# Designing a Minibinder Against a QdtA Cupin Domain

The target is a sugar 3,4-ketoisomerase QdtA cupin domain-containing protein from Adhaeribacter. Its binding site consists of β-strands, with neighboring loops and helical residues.

Target sequence: MLEPRIWEPEPVLFAADFAGDKNRGYLVSTQQAANLPFTIRRVFWSFGMREDLNKGEHAHRLDQKILVALQGQVVIQTETTQIRQFNLDSPFQALYVPALCWIKLRYSPASILLAFSSTDYAEADYIRNYAEFKQLRQLRNL

Starting binder, 79 residues: GEERRELFEIAESIADRLLENPSSEDRQVYLIQFAIIAAMFLKEVGVENAEFELSPNSDNFPEELREVMEQLRELLESQ

The predicted pose of the binder on its target:
């Protein structure tokens, strides 16, 4: 039995094994699913993004995400108080992205990104203007 | 090949369980399992550029899921 995780208000890499394998079976990650910090409201997956395209370029007011690179490499730049860079290149690790975290993503060719979101889609939840993002964080003393 | 058909059949089985309107705990497990298996299937058939999204709490979720499964079946049969 896994112990409950304490989720940080900052982006964090954590060990995850959602994918399984031939030897362990593809449906073995039930306990890890139970330990997620939120109920999944959206599941999103992307394939073969061009390496020279920046994806993201936004933050969310409320939405939280868990990101897994099932194949290839996805480089994720996050900004909260500080700018950090995470390199997702293994299906055995995941990145938690909290609300009010600005993200930029760059995909390798043939990469596969799996994402879980904590909220339904709502355009009002997006912050697409960087200056607005910085102002909001400042107003909330973040 | 044989691996892509196996992945499709697993995805179909999980989709059937999701359409049975399971408990919220079971739904979360099945969703994660489905997402992973579908991604592996799409990798196996060689999809190069695609984005897929499911909204399990939407009133449209059964239709969304059936539509995804129809797309997967078409890909399986075109290979």
């Amino acid at each position: 039995m896994l112990e409950p995780r304490i989720w940080e208000p900052e982006p964090v890499l954590f060990a995850a094994d959602f994918a399984g394998d031939k030897n362990r079976g593809y449906l073995v990650s039930t306990q890890q699913a139970a330990n997620l910090p939120f109920t999944i409201r959206r599941v999103f997956w992307s394939f073969g993004m061009r390496e020279d395209l920046n994806k993201g370029e936004h933050a969310h007011r409320l939405d939280q995400k868990i990101l897994v690179a099932l194949q290839g490499q996805v480089v994720i730049q996050t900004e909260t108080t500080q700018i950090r860079q995470f390199n997702l290149d293994s299906p055995f690790q995941a990145l938690y992205v909290p609300a009010l975290c600005w993200i930029k993503l760059r995909y390798s060719p043939a990469s596969i990104l799996l994402a879980f979101s904590s909220t339904d889609y709502a355009e009002a939840d997006y912050i697409r203007n960087y200056a607005e993002f910085k102002q909001l964080r400042q107003l909330r003393n973040l | 090949g044989e691996e892509r058909r196996e992945l499709f059949e697993i995805a179909e089985s999980i989709a059937d369980r999701l359409l049975e309107n399971p408990s919220s705990e079971d739904r979360q497990v099945y969703l994660i399992q489905f997402a992973i298996i579908a991604a592996m299937f799409l990798k196996e058939v060689g999809v190069e550029n695609a984005e897929f999204e499911l909204s399990p709490n939407s009133d449209n979720f059964p239709e969304e899921l059936r539509e995804v499964m129809e797309q997967l079946r078409e890909l399986l049969e075109s290979q």

The binder lays its second helix across this site and pairs its β-strand with the target strand running from Arg41 to Phe47. All structures and outcomes here are computational predictions, untested by experiment.

Each trial modifies the incumbent, the best design so far, and is compared with it. Changes always refer to binder residues and carry forward only when a variant becomes the incumbent.

## The binder's loops and central helix

Trial 1, N57V, is expected to bind about as well as the starting design, which stays. Both asparagine and valine rest against target Arg41, so this loop contact does not appear to need an amide.

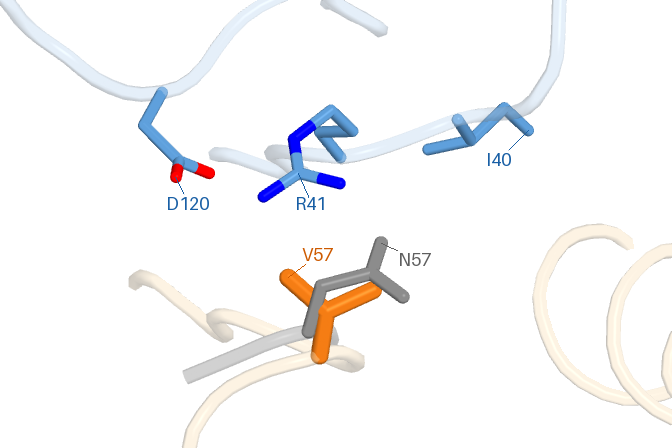
N57V near target Ile40, Arg41 and Asp120, with the old side chain gray, the new one orange and target residues blue. The close-ups each come from a single predicted structure, whose polar contacts are dashed; some don't hold up in repeat predictions, and the text doesn't count them.

Trial 2, M40Y, is expected to give a stronger binder and becomes the incumbent. Methionine in helix 2 lies against target Tyr26. Tyrosine keeps that contact, reaches target Leu70 and hydrogen-bonds to the backbone of target Gly20, while binder Glu3 gains a hydrogen bond to target Tyr26. A ring with a polar tip plausibly suits this mixture of nonpolar side chains and accessible backbone.

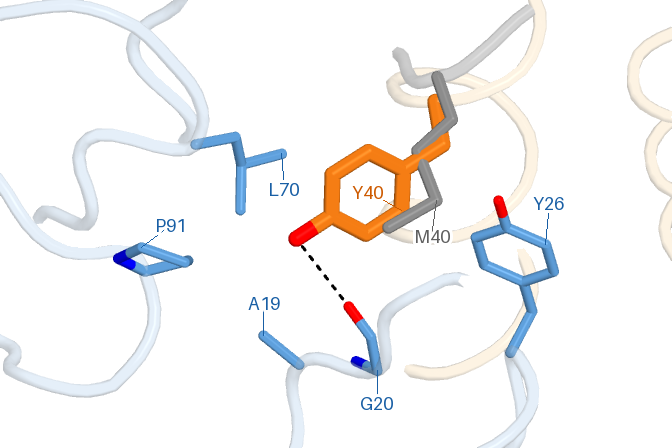
M40Y among target Gly20, Tyr26 and Leu70.

With E48G, trial 3 leaves predicted binding essentially unchanged and is not kept. Either loop residue only grazes target Phe47 and Gly48, so the glutamate seems to contribute little.

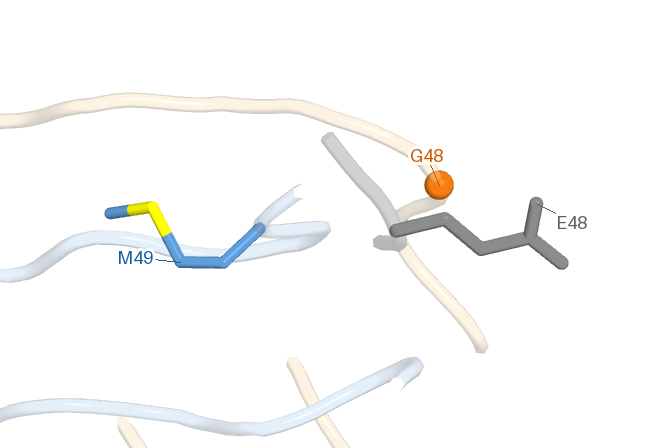
E48G beside target Met49.

Trial 4 combines Q33E/F52W/N57Y, and a much weaker binder is expected. In the incumbent, Gln33 brushes target Val28, Phe52 meets target Trp45 and Phe47, and Asn57 meets target Arg41. The variant cannot be placed reliably, and no single change can be blamed.

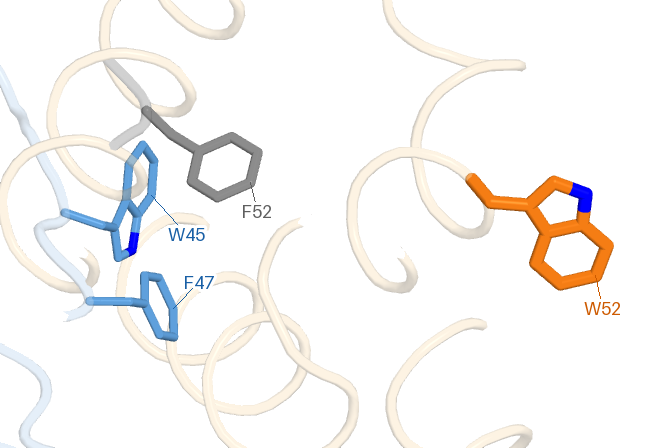
F52W near target Trp45 and Phe47, with the variant overlaid on the earlier pose.

Trial 5, I10E/L31A/K43E, is expected to be a stronger binder, and all three changes carry forward. Neither Glu10 nor Ala31 makes a persistent target contact. Like the lysine before it, Glu43 touches target Ile112 and hydrogen-bonds to target Gln71, but it adds a salt bridge to target Lys22. Charge complementarity may help, although the trial does not isolate it.

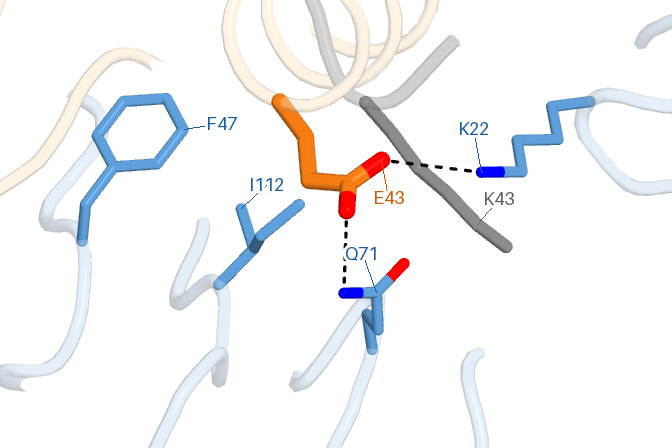
K43E with target Lys22, Gln71 and Ile112.

## Helix 2 against the target sheet

In trial 6, A35G is expected to make a weaker binder. Ala35 sits against target Trp45 and hydrogen-bonds to it through the binder backbone, whereas glycine only skims target Val43, Trp45 and Leu114. Removing the methyl group probably loosens both the fit and the helix.

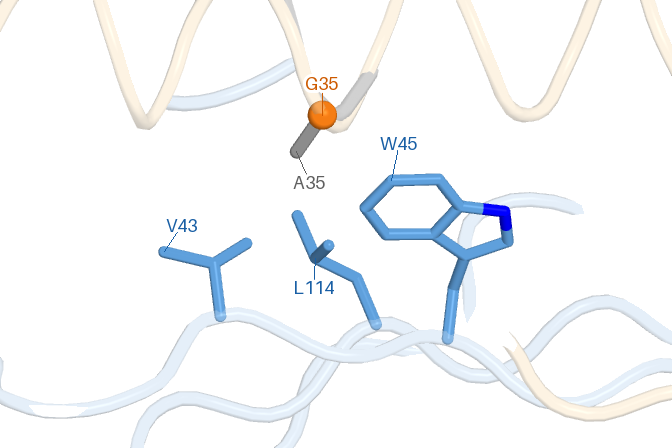
A35G facing target Val43, Trp45 and Leu114.

Trial 7, E3L/A35S/L42V, also yields a weaker predicted binder. Leu3 brushes target Lys22, where glutamate has no lasting contact, and Val42 preserves leucine's contact with target Phe47. Ser35 still meets target Trp45 but loses the hydrogen bond, and binder Leu54 loses contact with that ring. Poorer packing there is one possible cause.

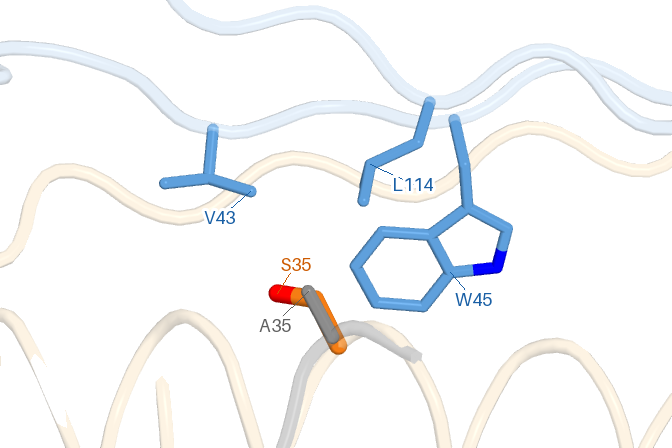
A35S beside target Val43, Trp45 and Leu114.

Trial 8 introduces Q28Y and is expected to weaken binding. Gln28 hydrogen-bonds to the backbone of target Ala33 and Ile40, while tyrosine makes only glancing contact with target Thr39 and Ile40. The flexible amide, both donor and acceptor, likely fits where a rigid ring cannot.

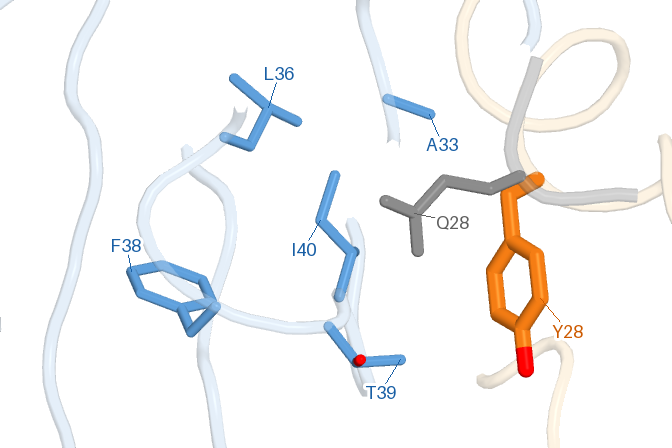
Q28Y near target Ala33, Thr39 and Ile40.

For trial 9, A38Y/Y40M/E53V, the expectation is a far weaker binder. In the incumbent, Ala38 touches target Trp45, Tyr40 hydrogen-bonds to the backbone of target Leu70, and Glu53 forms a salt bridge with target Arg42. The variant has no dependable placement. It reverses the favorable change of trial 2, but crowding at position 38 or the lost charge could also matter.

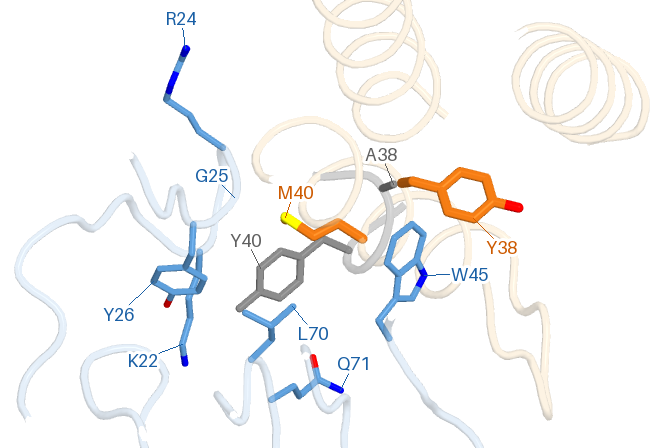
Y40M and A38Y with target Lys22, Tyr26, Trp45 and Leu70.

Trial 10 makes Q33E alone and is expected to give a weaker binder. The side chain's contact shifts from target Val28 to Leu27, and binder Glu43 loses its salt bridge. A charge may be costly to shield from water beside these nonpolar residues.

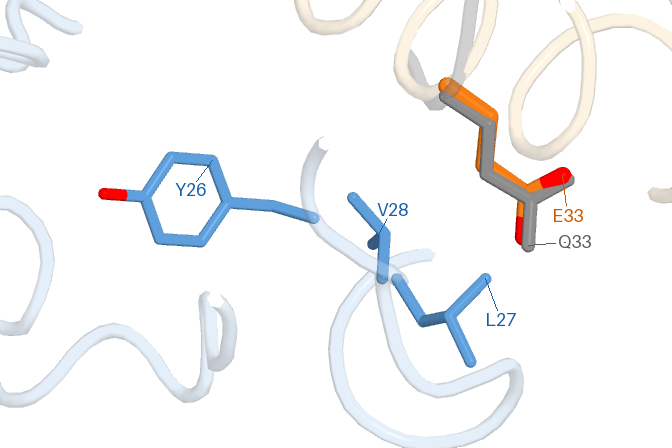
Q33E alongside target Tyr26, Leu27 and Val28.

Trial 11, A38S, is expected to be a stronger binder and replaces the incumbent. Alanine and serine both lie against target Trp45, and the contacts do not explain the gain. The salt bridge from binder Glu43 to target Lys22 disappears here too, so its loss alone is a poor guide to outcome.

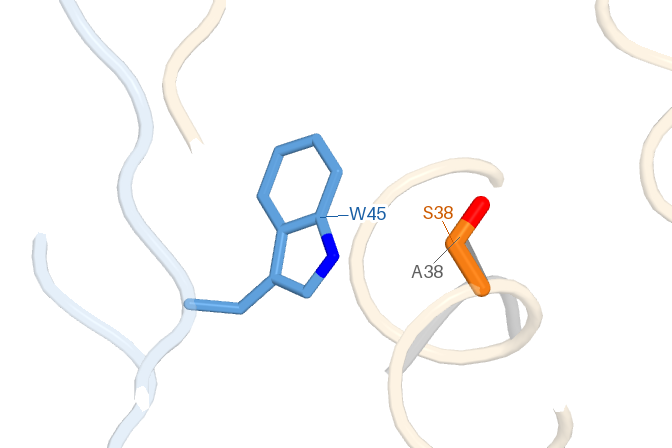
A38S next to target Trp45.

In trial 12, L42G is expected to produce a much weaker binder. Leu42 rests on target Phe47, and with glycine no reliable complex emerges. Leucine probably supplies both hydrophobic cover for the ring and stability for the helix.

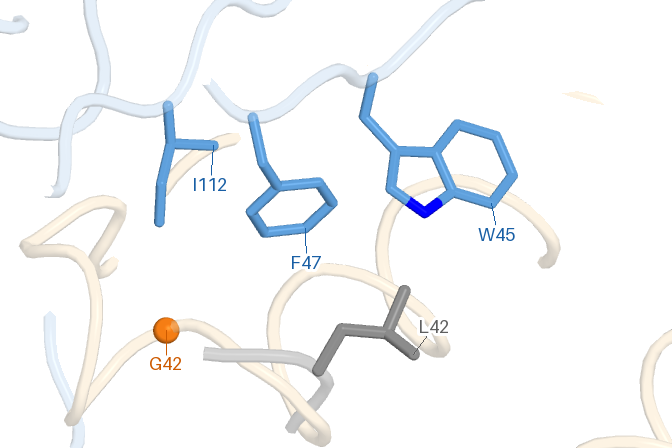
L42G near target Trp45, Phe47 and Ile112, with the variant superimposed on the earlier pose.

Trial 13, A39G, likewise gives a far weaker predicted binder. Alanine fits against target Trp45, whereas glycine is only loosely in touch with target Trp45, Phe47 and Ile112. As at binder position 35, a methyl group seems to fill space while supporting the helix.

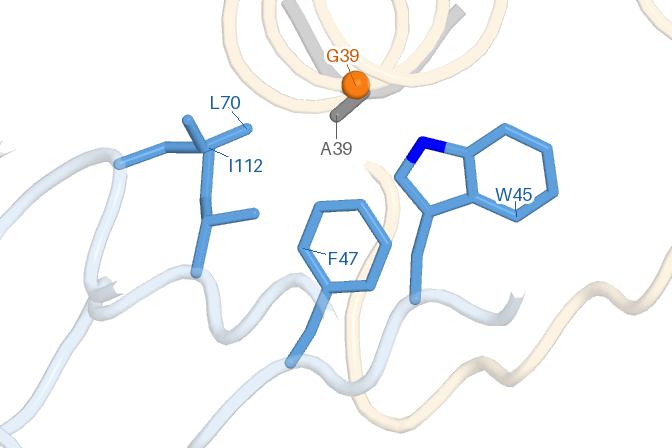
A39G among target Trp45, Phe47, Leu70 and Ile112.

## The paired strand and neighboring helices

Trial 14 brings F52W/P56L/V68I, is expected to be a stronger binder, and becomes the incumbent. Trp52 retains phenylalanine's backbone pairing with target Trp45 and its contacts with that ring and target Phe47. Position 68 remains marginal to the interface.

Pro56 scarcely reaches the target, but Leu56 contacts target Ile40 and forms a backbone hydrogen bond with target Arg41. Leucine has the backbone NH that proline lacks and may extend the strand pairing, though no change is isolated. The gain comes despite the loss of binder Glu53's salt bridge to target Arg42. F52W also appears in trial 4, a reminder that a group's outcome need not apply to each member.

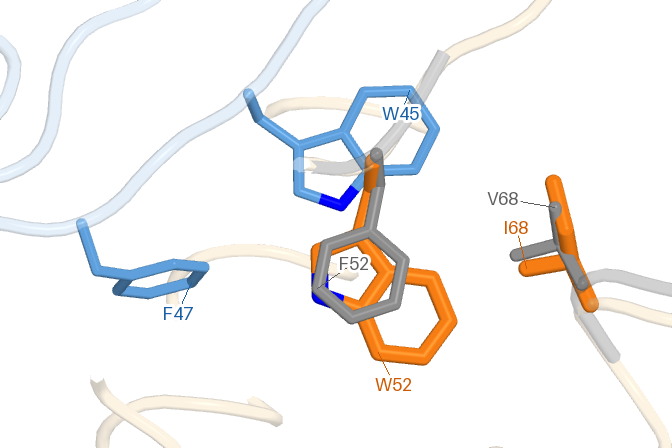
F52W and V68I with target Trp45 and Phe47.

Trial 15, E6R, is expected to bind about equally well, so the incumbent stands. Neither residue in helix 1 holds a target contact, which may explain why charge reversal is tolerated.

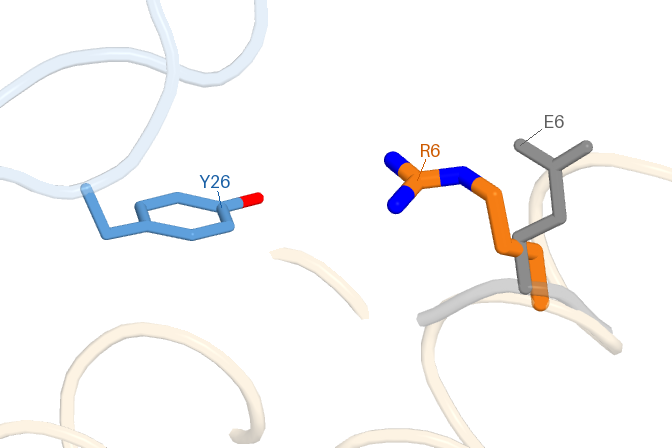
E6R shown with target Tyr26.

From Q33E/A39G/V47I in trial 16, a weaker binder is expected. Glu33 adds target Tyr26 to the existing contact with target Val28, and Ile47 engages target Phe47 more fully than valine does. Gly39, however, loses alanine's close fit to target Trp45. The added contacts apparently fail to offset two changes already unfavorable on their own.

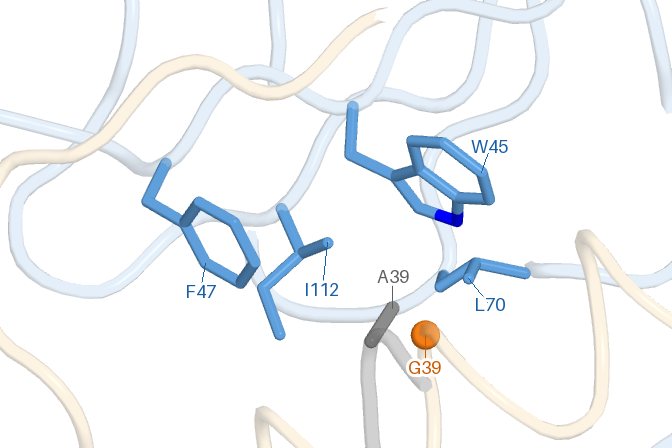
A39G facing target Trp45, Leu70 and Ile112.

Trial 17, Q33E/L42G/S55E, is expected to be a much weaker binder. The incumbent's Gln33 and Leu42 contact target Val28 and Phe47 respectively, and its Ser55 grazes target Arg41 and Arg42. The variant's position is uncertain. L42G may suffice to explain this, leaving the effect of S55E unknown.

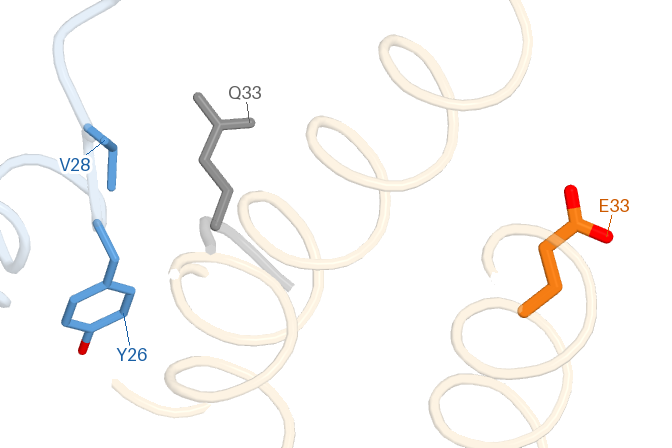
Q33E near target Tyr26 and Val28, with the variant placed on the earlier pose.

Trial 18 joins E6R/A35G/L42G, and predicted binding is far weaker. Binder Glu6 has no regular partner, but Ala35 and Leu42 meet target Trp45 and Phe47. No trustworthy arrangement emerges for the variant, consistent with the separate penalties of the two glycines.

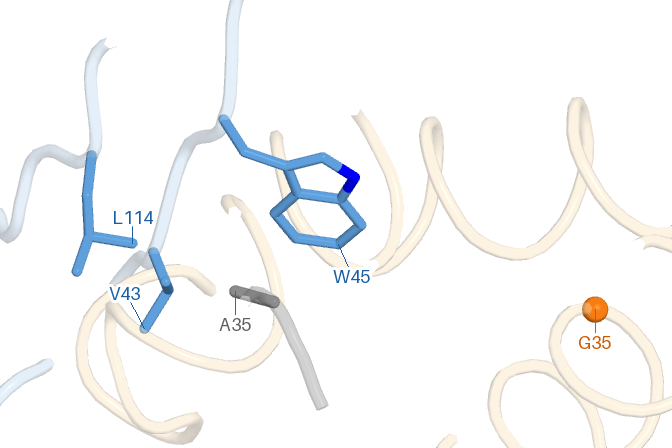
A35G near target Val43, Trp45 and Leu114, with the variant overlaid on the earlier pose.

## The interface as a whole

The best design comes from trial 14 and carries I10E/L31A/A38S/M40Y/K43E/F52W/P56L/V68I. It is expected to be a much stronger binder than the starting design, and its interface is predicted with confidence.

Final sequence: GEERRELFEEAESIADRLLENPSSEDRQVYAIQFAIISAYFLEEVGVENAEWELSLNSDNFPEELREIMEQLRELLESQ

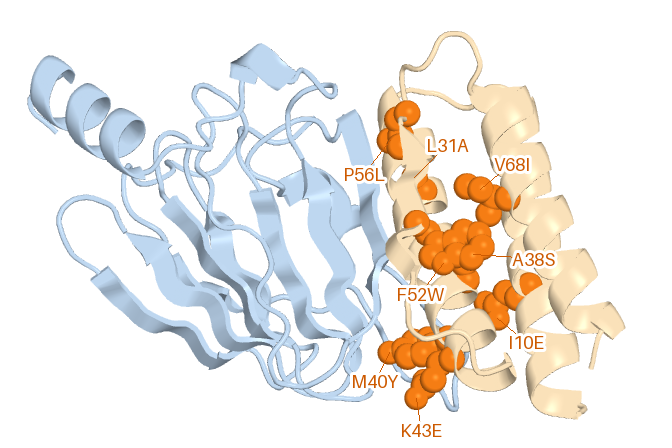
The final complex, with the target pale blue, the binder pale orange and side chains that differ from the start as orange spheres.

The predictions favor a helix fitted closely around target Trp45 and Phe47, with alanine at binder positions 35 and 39, serine at 38 and leucine at 42. Binder Ile32 and Ile36, never varied, cover the adjoining hydrophobic surface. Glutamine at 28 and tyrosine at 40 are favored, and both hydrogen-bond to target backbone. Beside the helix, binder Ala50, Trp52, Leu54 and Leu56 pair with the target strand. Trp52, Leu56 and the acidic Glu43 near target Lys22 all belong to the preferred design, but have support only from combined changes.

The predictions disfavor glycine at binder positions 35, 39 and 42, glutamate at 33 and tyrosine at 28. Overall, they favor snug packing against the target's aromatic rings, backed by hydrogen bonds to its main chain.